User: What surface does this nanobody cover on its target, the CRISPR-associated protein Csx16 from Betaproteobacteria?

Target: MTTYFVSRHTGAIEWIKQQPQWQIDEFTQHLDVTRIQAGDMVLGTLPLHLAAEVCSRGAKFYFGAVLD

Starting nanobody: QVQLVESGGGLVQAGGSLRLSCAVSGRTSSVFFSGWFRQAPGKEREFVAGINSGSGKTYVADSAKGRFTISRDNAKNSVYLQMDSLKPEDTALYYCAADAKEWDTRLDRYVPVDYWGQGTQVTVSS

Advisor: It covers a largely hydrophobic patch: a helix carrying target L48, H49 and A52, the preceding loop with P47, and a strand carrying F61, Y62 and F63. The binder's CDR loops meet the helix, while its framework lies along the strand. All structures and outcomes here are computed, not measured in an assay. Numbering is sequential along each chain, with no antibody scheme.

User: Suppose D114G is present. Does the nanobody become a poorer binder?

Advisor: No, it is predicted to be a better one, and it becomes the reference, the design that substitutions build on. In CDR3, D114 only grazes target L46, P47 and L48, and glycine makes no lasting contact. Removing a poorly paired charge beside nonpolar residues may be what helps.

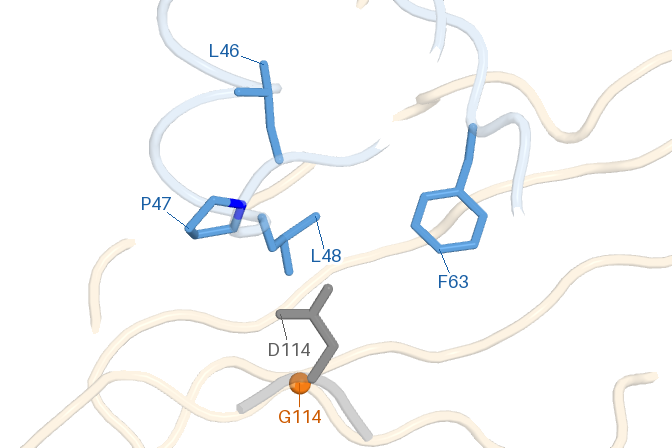
D114G beside target L46, P47, L48 and F63, with the old side chain gray, the new residue orange and the target blue. Dashes in these pictures mark polar contacts in a single prediction; only those that persist from model to model count as bonds in the text.

User: In what direction, if any, does F33V move binding?

Advisor: Sharply downward in the prediction, so the reference stays. F33 in CDR1 rests against target L48, H49 and A52, and with valine the binder has no reliable placement. In this background, the smaller side chain may leave too little support on the helix.

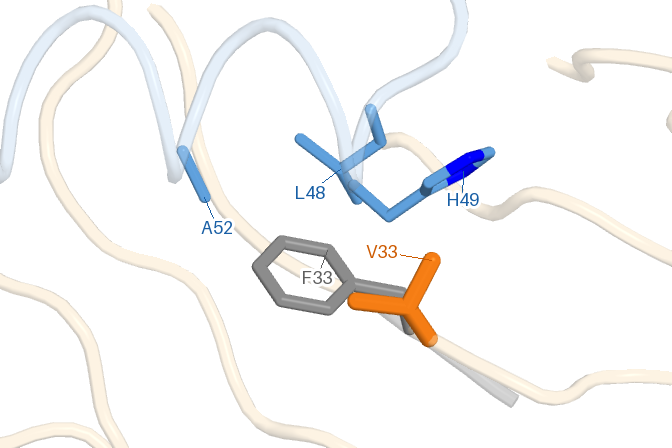
F33V near target L48, H49 and A52.

User: Tighter or looser binding after F33Y, S34T and D99N?

Advisor: Much looser, as modelled. In the reference, F33 covers the target helix, S34 brushes target L48, and D99 in CDR3 hydrogen-bonds to target H49 and the backbone of L48 and H49. The variant finds no dependable pose. Losing the charge at 99 could matter, but this round cannot separate the substitutions.

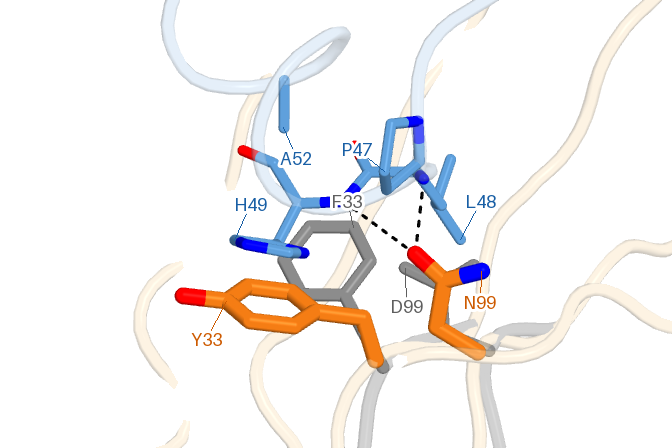
D99N and F33Y with target P47, L48, H49 and A52.

User: Would swapping the reference for a variant with F32G, F33V and D99E improve our hit?

Advisor: No, it is a large predicted setback. The substitutions remove both CDR1 rings, F32 on target H49 and F33 along the helix, while lengthening the acid at 99. The resulting pose is too uncertain to show which change is responsible.

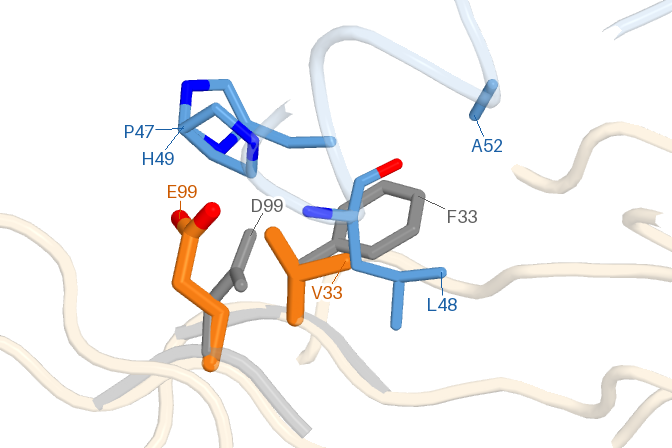
D99E and F33V overlaid on the earlier pose, with target P47, L48, H49 and A52.

User: Suppose S29D, D99E and G114N are present. Is this a poorer binder?

Advisor: No, a better one by prediction, and all three enter the reference. E99 keeps the aspartate's hydrogen bonds and adds packing against target H49. Where glycine offers nothing, N114 bonds to the backbone of target L46 and L48 and leans on L48. Position 29 in CDR1 stays off the target.

Elsewhere, binder E46 gains a salt bridge to target K60, and binder A97 and W116 meet target L48. Binder F47 leaves that leucine, and Y59 loses its bond to target E53. The added backbone bonds plausibly help, though no substitution is isolated.

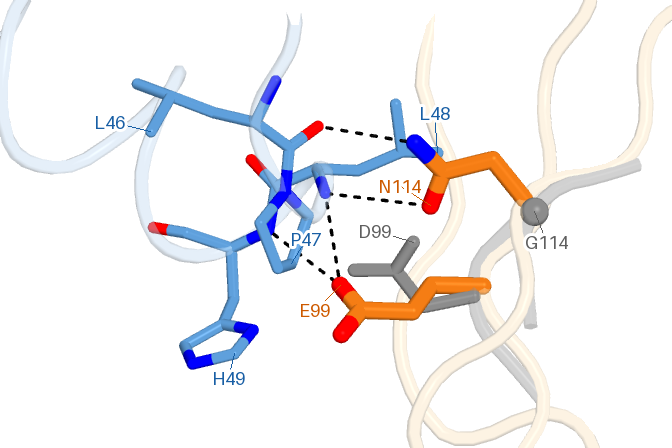
D99E and G114N with target L46, P47, L48 and H49.

User: Which way, if any, does A100R move binding?

Advisor: Predicted binding stays about level, so the reference keeps A100. Neither side chain at this CDR3 position holds a target contact. The salt bridge from binder E46 to target K60 disappears, suggesting that it contributes little.

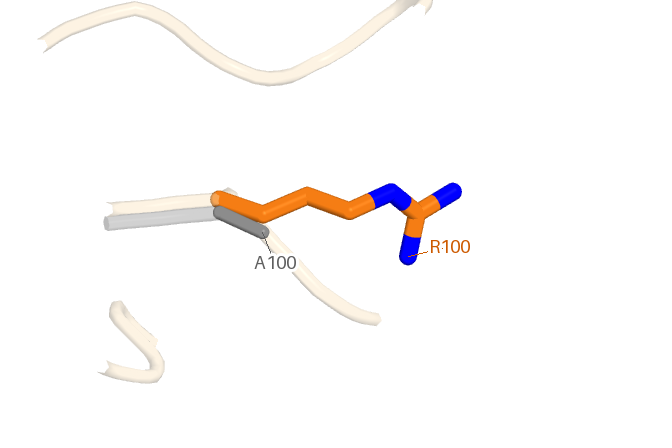
A100R, with no target residue close enough to draw.

User: Tighter or looser after F32G, F33V and D108G?

Advisor: Much tighter in the prediction, making this the reference. G32 gives up the contact with target H49, V33 keeps target L48 and H49 but not A52, and position 108 in CDR3 remains out of contact. Framework F47 gains target F61. Binder E46, A97 and E99 lose their hold on target K60, L48 and P47, respectively.

These contacts do not readily explain the gain. The same CDR1 pair fares badly alongside D99E in round four, so its effect seems to depend on context, perhaps on N114 anchoring the binder or G108 relaxing the loop.

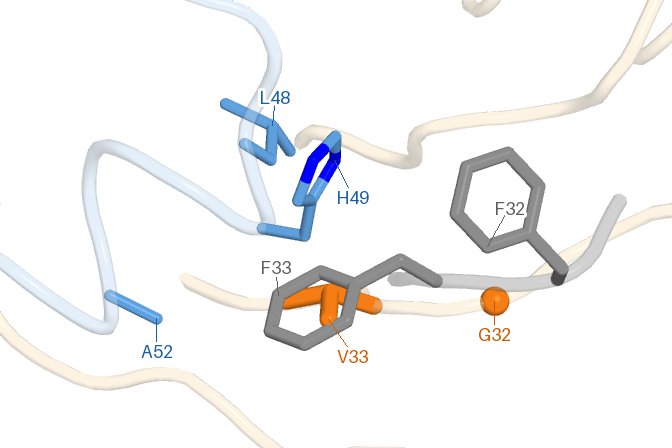
F33V and F32G near target L48, H49 and A52.

User: Would a variant with V33F, G54R and T105S improve on the reference?

Advisor: No, it is a computed setback. F33 regains target A52, and binder A97 settles against target L48 again. Positions 54 in CDR2 and 105 in CDR3 make no stable contact before or after. The extra packing does not explain the decline, and any of the three could contribute.

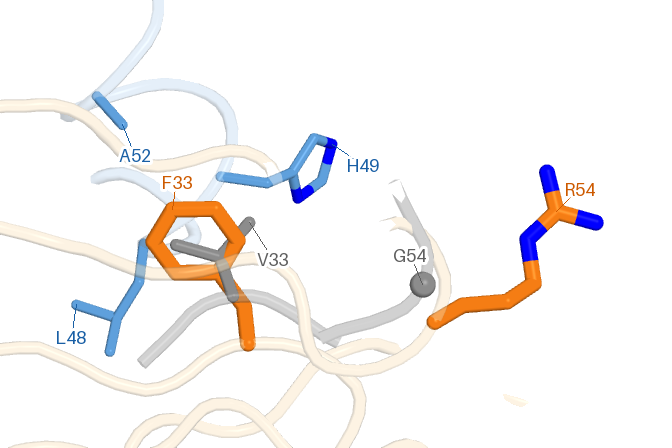
V33F and G54R, with target L48, H49 and A52.

User: Suppose the binder carries A98Y, E99M and P112L. Is it poorer?

Advisor: Yes, it is predicted to be far poorer. In the reference CDR3, A98 skims target L48, E99 bonds to the start of the helix, and P112 sits against target P47. The variant has no trustworthy pose. Methionine cannot reproduce the carboxylate's hydrogen bonds, which is one plausible cause.

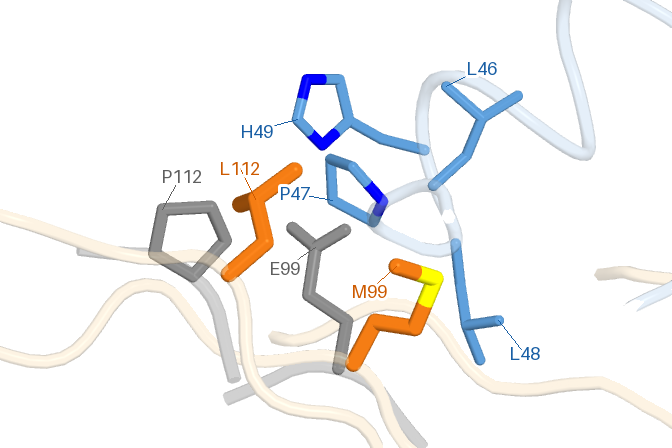
E99M and P112L overlaid on the earlier pose, with target L46, P47, L48 and H49.

User: In what direction does A97W move binding, if at all?

Advisor: Steeply downward, as computed. A97, at the base of CDR3, lies just within reach of target L48. With tryptophan no clear binding arrangement emerges, probably because the large ring crowds the space that receives this leucine.

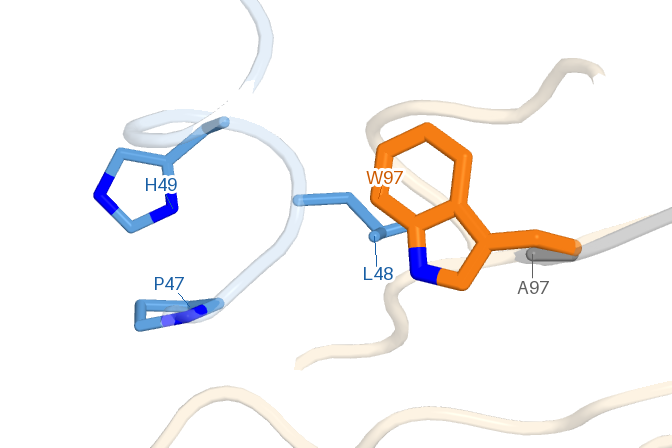
A97W overlaid on the earlier pose, with target P47, L48 and H49.

User: Tighter or looser with V33L, E99V and N114S?

Advisor: Far looser, by prediction. V33 normally touches target L48 and H49, while E99 and N114 hold the target backbone, but the variant cannot be placed with confidence. Valine's side chain cannot hydrogen-bond and serine is shorter than asparagine, so both polar anchors may suffer.

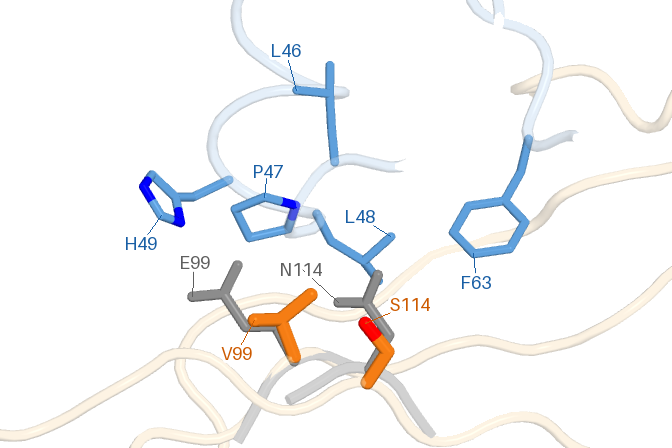
N114S and E99V overlaid on the earlier pose, with target L46 through H49 and F63.

User: Would trading the reference for the E99R variant improve our hit?

Advisor: No, the prediction is a major setback. E99 bonds to the backbone of target L48 and H49, and arginine leaves the pose unresolved. The first turn of a helix exposes backbone NH groups and a partial positive charge. That likely suits a carboxylate and disfavors a long, positive hydrogen-bond donor.

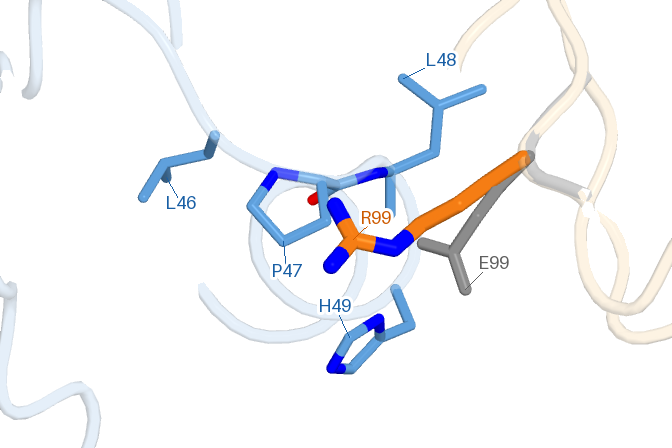
E99R overlaid on the earlier pose, with target L46, P47, L48 and H49.

User: Suppose A97G is present. Does binding become poorer?

Advisor: Yes, much poorer in the model. Both residues only graze target L48, and binder W116 even gains contact with it, so the contacts do not explain the drop. Glycine may loosen the base of CDR3. Taken with A97W, this suggests a narrow size preference.

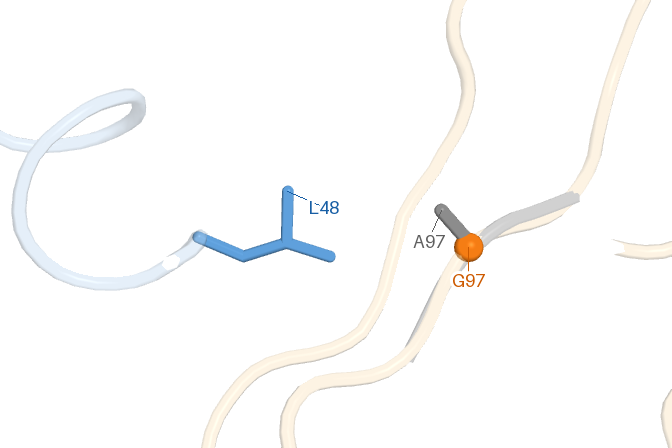
A97G beside target L48.

User: Which way, if any, do Y59F, E99F and N114D move binding?

Advisor: Strongly downward, as predicted. In the reference, Y59 in CDR2 lies against target A52 and S56, while E99 and N114 bond to the target backbone. No convincing pose remains. Phenylalanine cannot supply the bonds at 99, and an acid at 114 apparently fails to compensate.

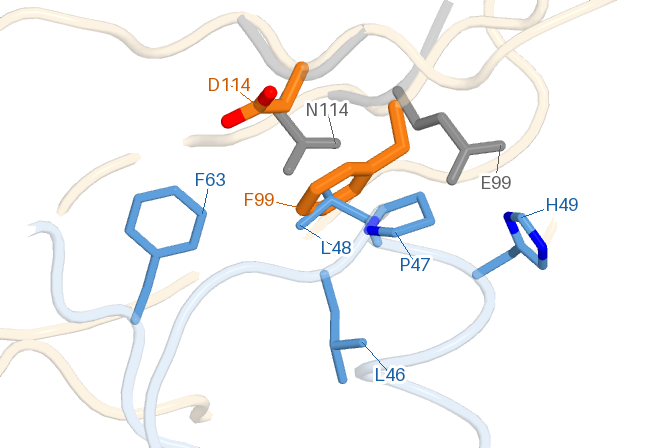
E99F and N114D overlaid on the earlier pose, with target L46 through H49 and F63.

User: Tighter or looser after D29S, G32F and V33F?

Advisor: Much looser, as modelled. With the starting CDR1 restored, position 29 remains out of contact, F32 brushes target H49, and F33 adds target A52. Binder A97 and W116 gain target L48 and E99 gains target P47, but binder F47 loses target F61. The bulky rings might shift the framework against the strand, although an effect of D29S cannot be excluded.

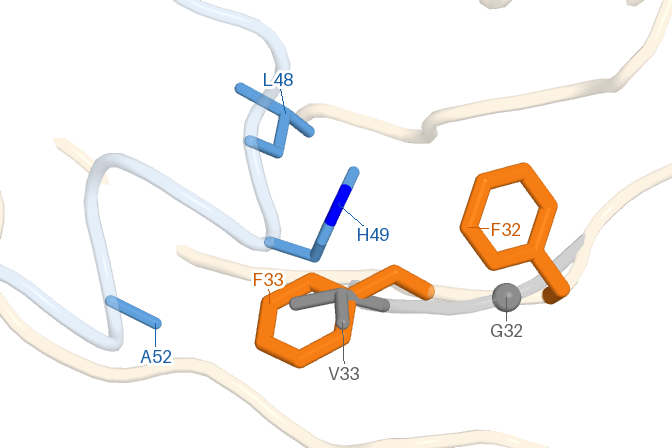
V33F and G32F near target L48, H49 and A52.

User: Would a variant with A97I, A98S and P112F be an improvement?

Advisor: No, it is a large computed setback. I97 presses more fully on target L48, S98 loses alanine's faint touch there, and F112 meets target H49 where proline meets P47. Binder F47 gains packing on target L48 as N114 loses it. The larger side chains may distort the fit around that leucine.

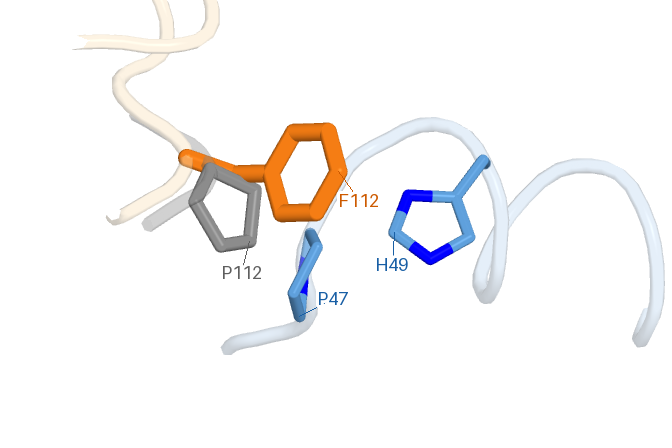
P112F with target P47 and H49.

User: Suppose V33L, A98R and N114Y are present. Is the binder poorer?

Advisor: Yes, far poorer by prediction. L33 keeps valine's contacts, and R98, like alanine, only skims target L48. Y114 retains the backbone bonds and adds packing on target P47 and F63, while binder F47 gains target L48. The contacts leave this loss unexplained, though strain or an awkwardly placed charge is possible.

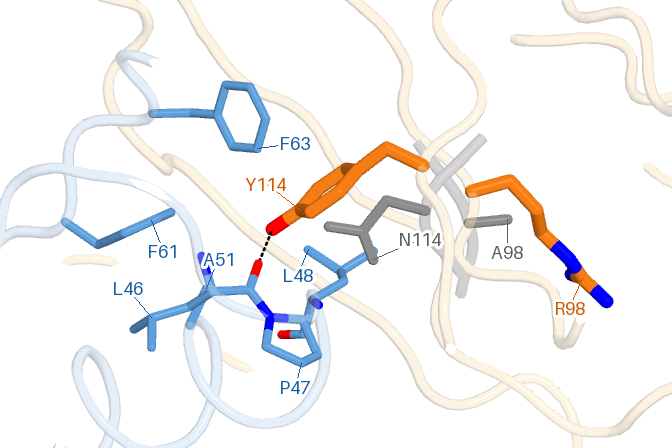
N114Y and A98R with target L46, P47, L48, A51, F61 and F63.

User: In what direction, if any, do V33N, Y59F and A97K move binding?

Advisor: Far downward in the prediction. Reference V33 and Y59 rest on the target helix and A97 borders target L48, whereas the variant has no settled placement. A polar amide and a long, charged lysine probably suit that leucine poorly. The part played by Y59F is unknown.

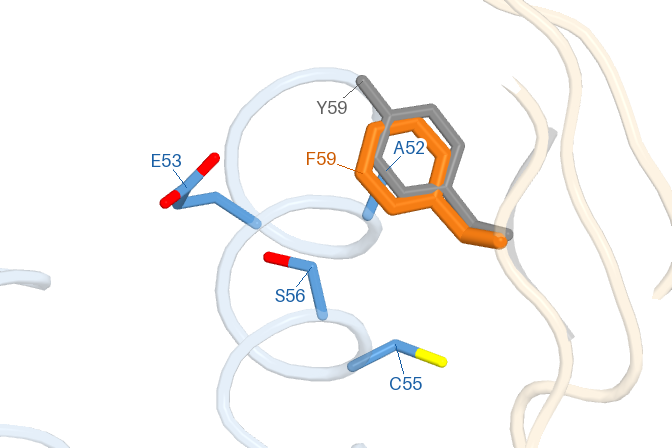
Y59F overlaid on the earlier pose, with target A52, E53, C55 and S56.

User: Which design comes out best, and what does this target want?

Advisor: The reference from round seven is best, with far better predicted binding than the start and a confidently modelled interface. It carries S29D, F32G, F33V, D99E, D108G and D114N.

Final nanobody: QVQLVESGGGLVQAGGSLRLSCAVSGRTDSVGVSGWFRQAPGKEREFVAGINSGSGKTYVADSAKGRFTISRDNAKNSVYLQMDSLKPEDTALYYCAAEAKEWDTRLGRYVPVNYWGQGTQVTVSS

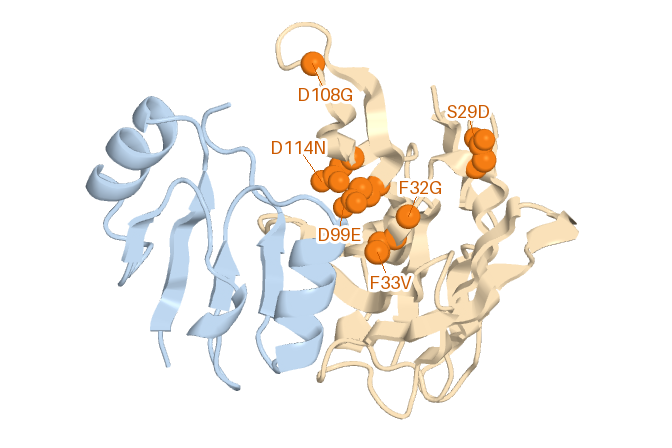
The final complex, with the target pale blue, the binder pale orange and side chains that differ from the start as orange spheres.

The predictions favor polar anchors at the start of the target helix: an acid at binder 99 for the backbone of target L48 and H49, and a compact, neutral asparagine at 114 for that of target L46 and L48. Around them they favor modest nonpolar residues, namely binder V33, A97 and P112. The smaller G32 and V33 are favored only in the company of D29, N114 and G108.

The remaining interface rests on binder Y59 against the helix, and on framework F37, F47 and W116 against target F61 and F63, with backbone bonds from binder R45 and F47 to that strand. These framework positions are never varied. The predictions argue against losing the acid at 99, enlarging or shrinking A97, and adding bulk around target L48 merely to make more contacts.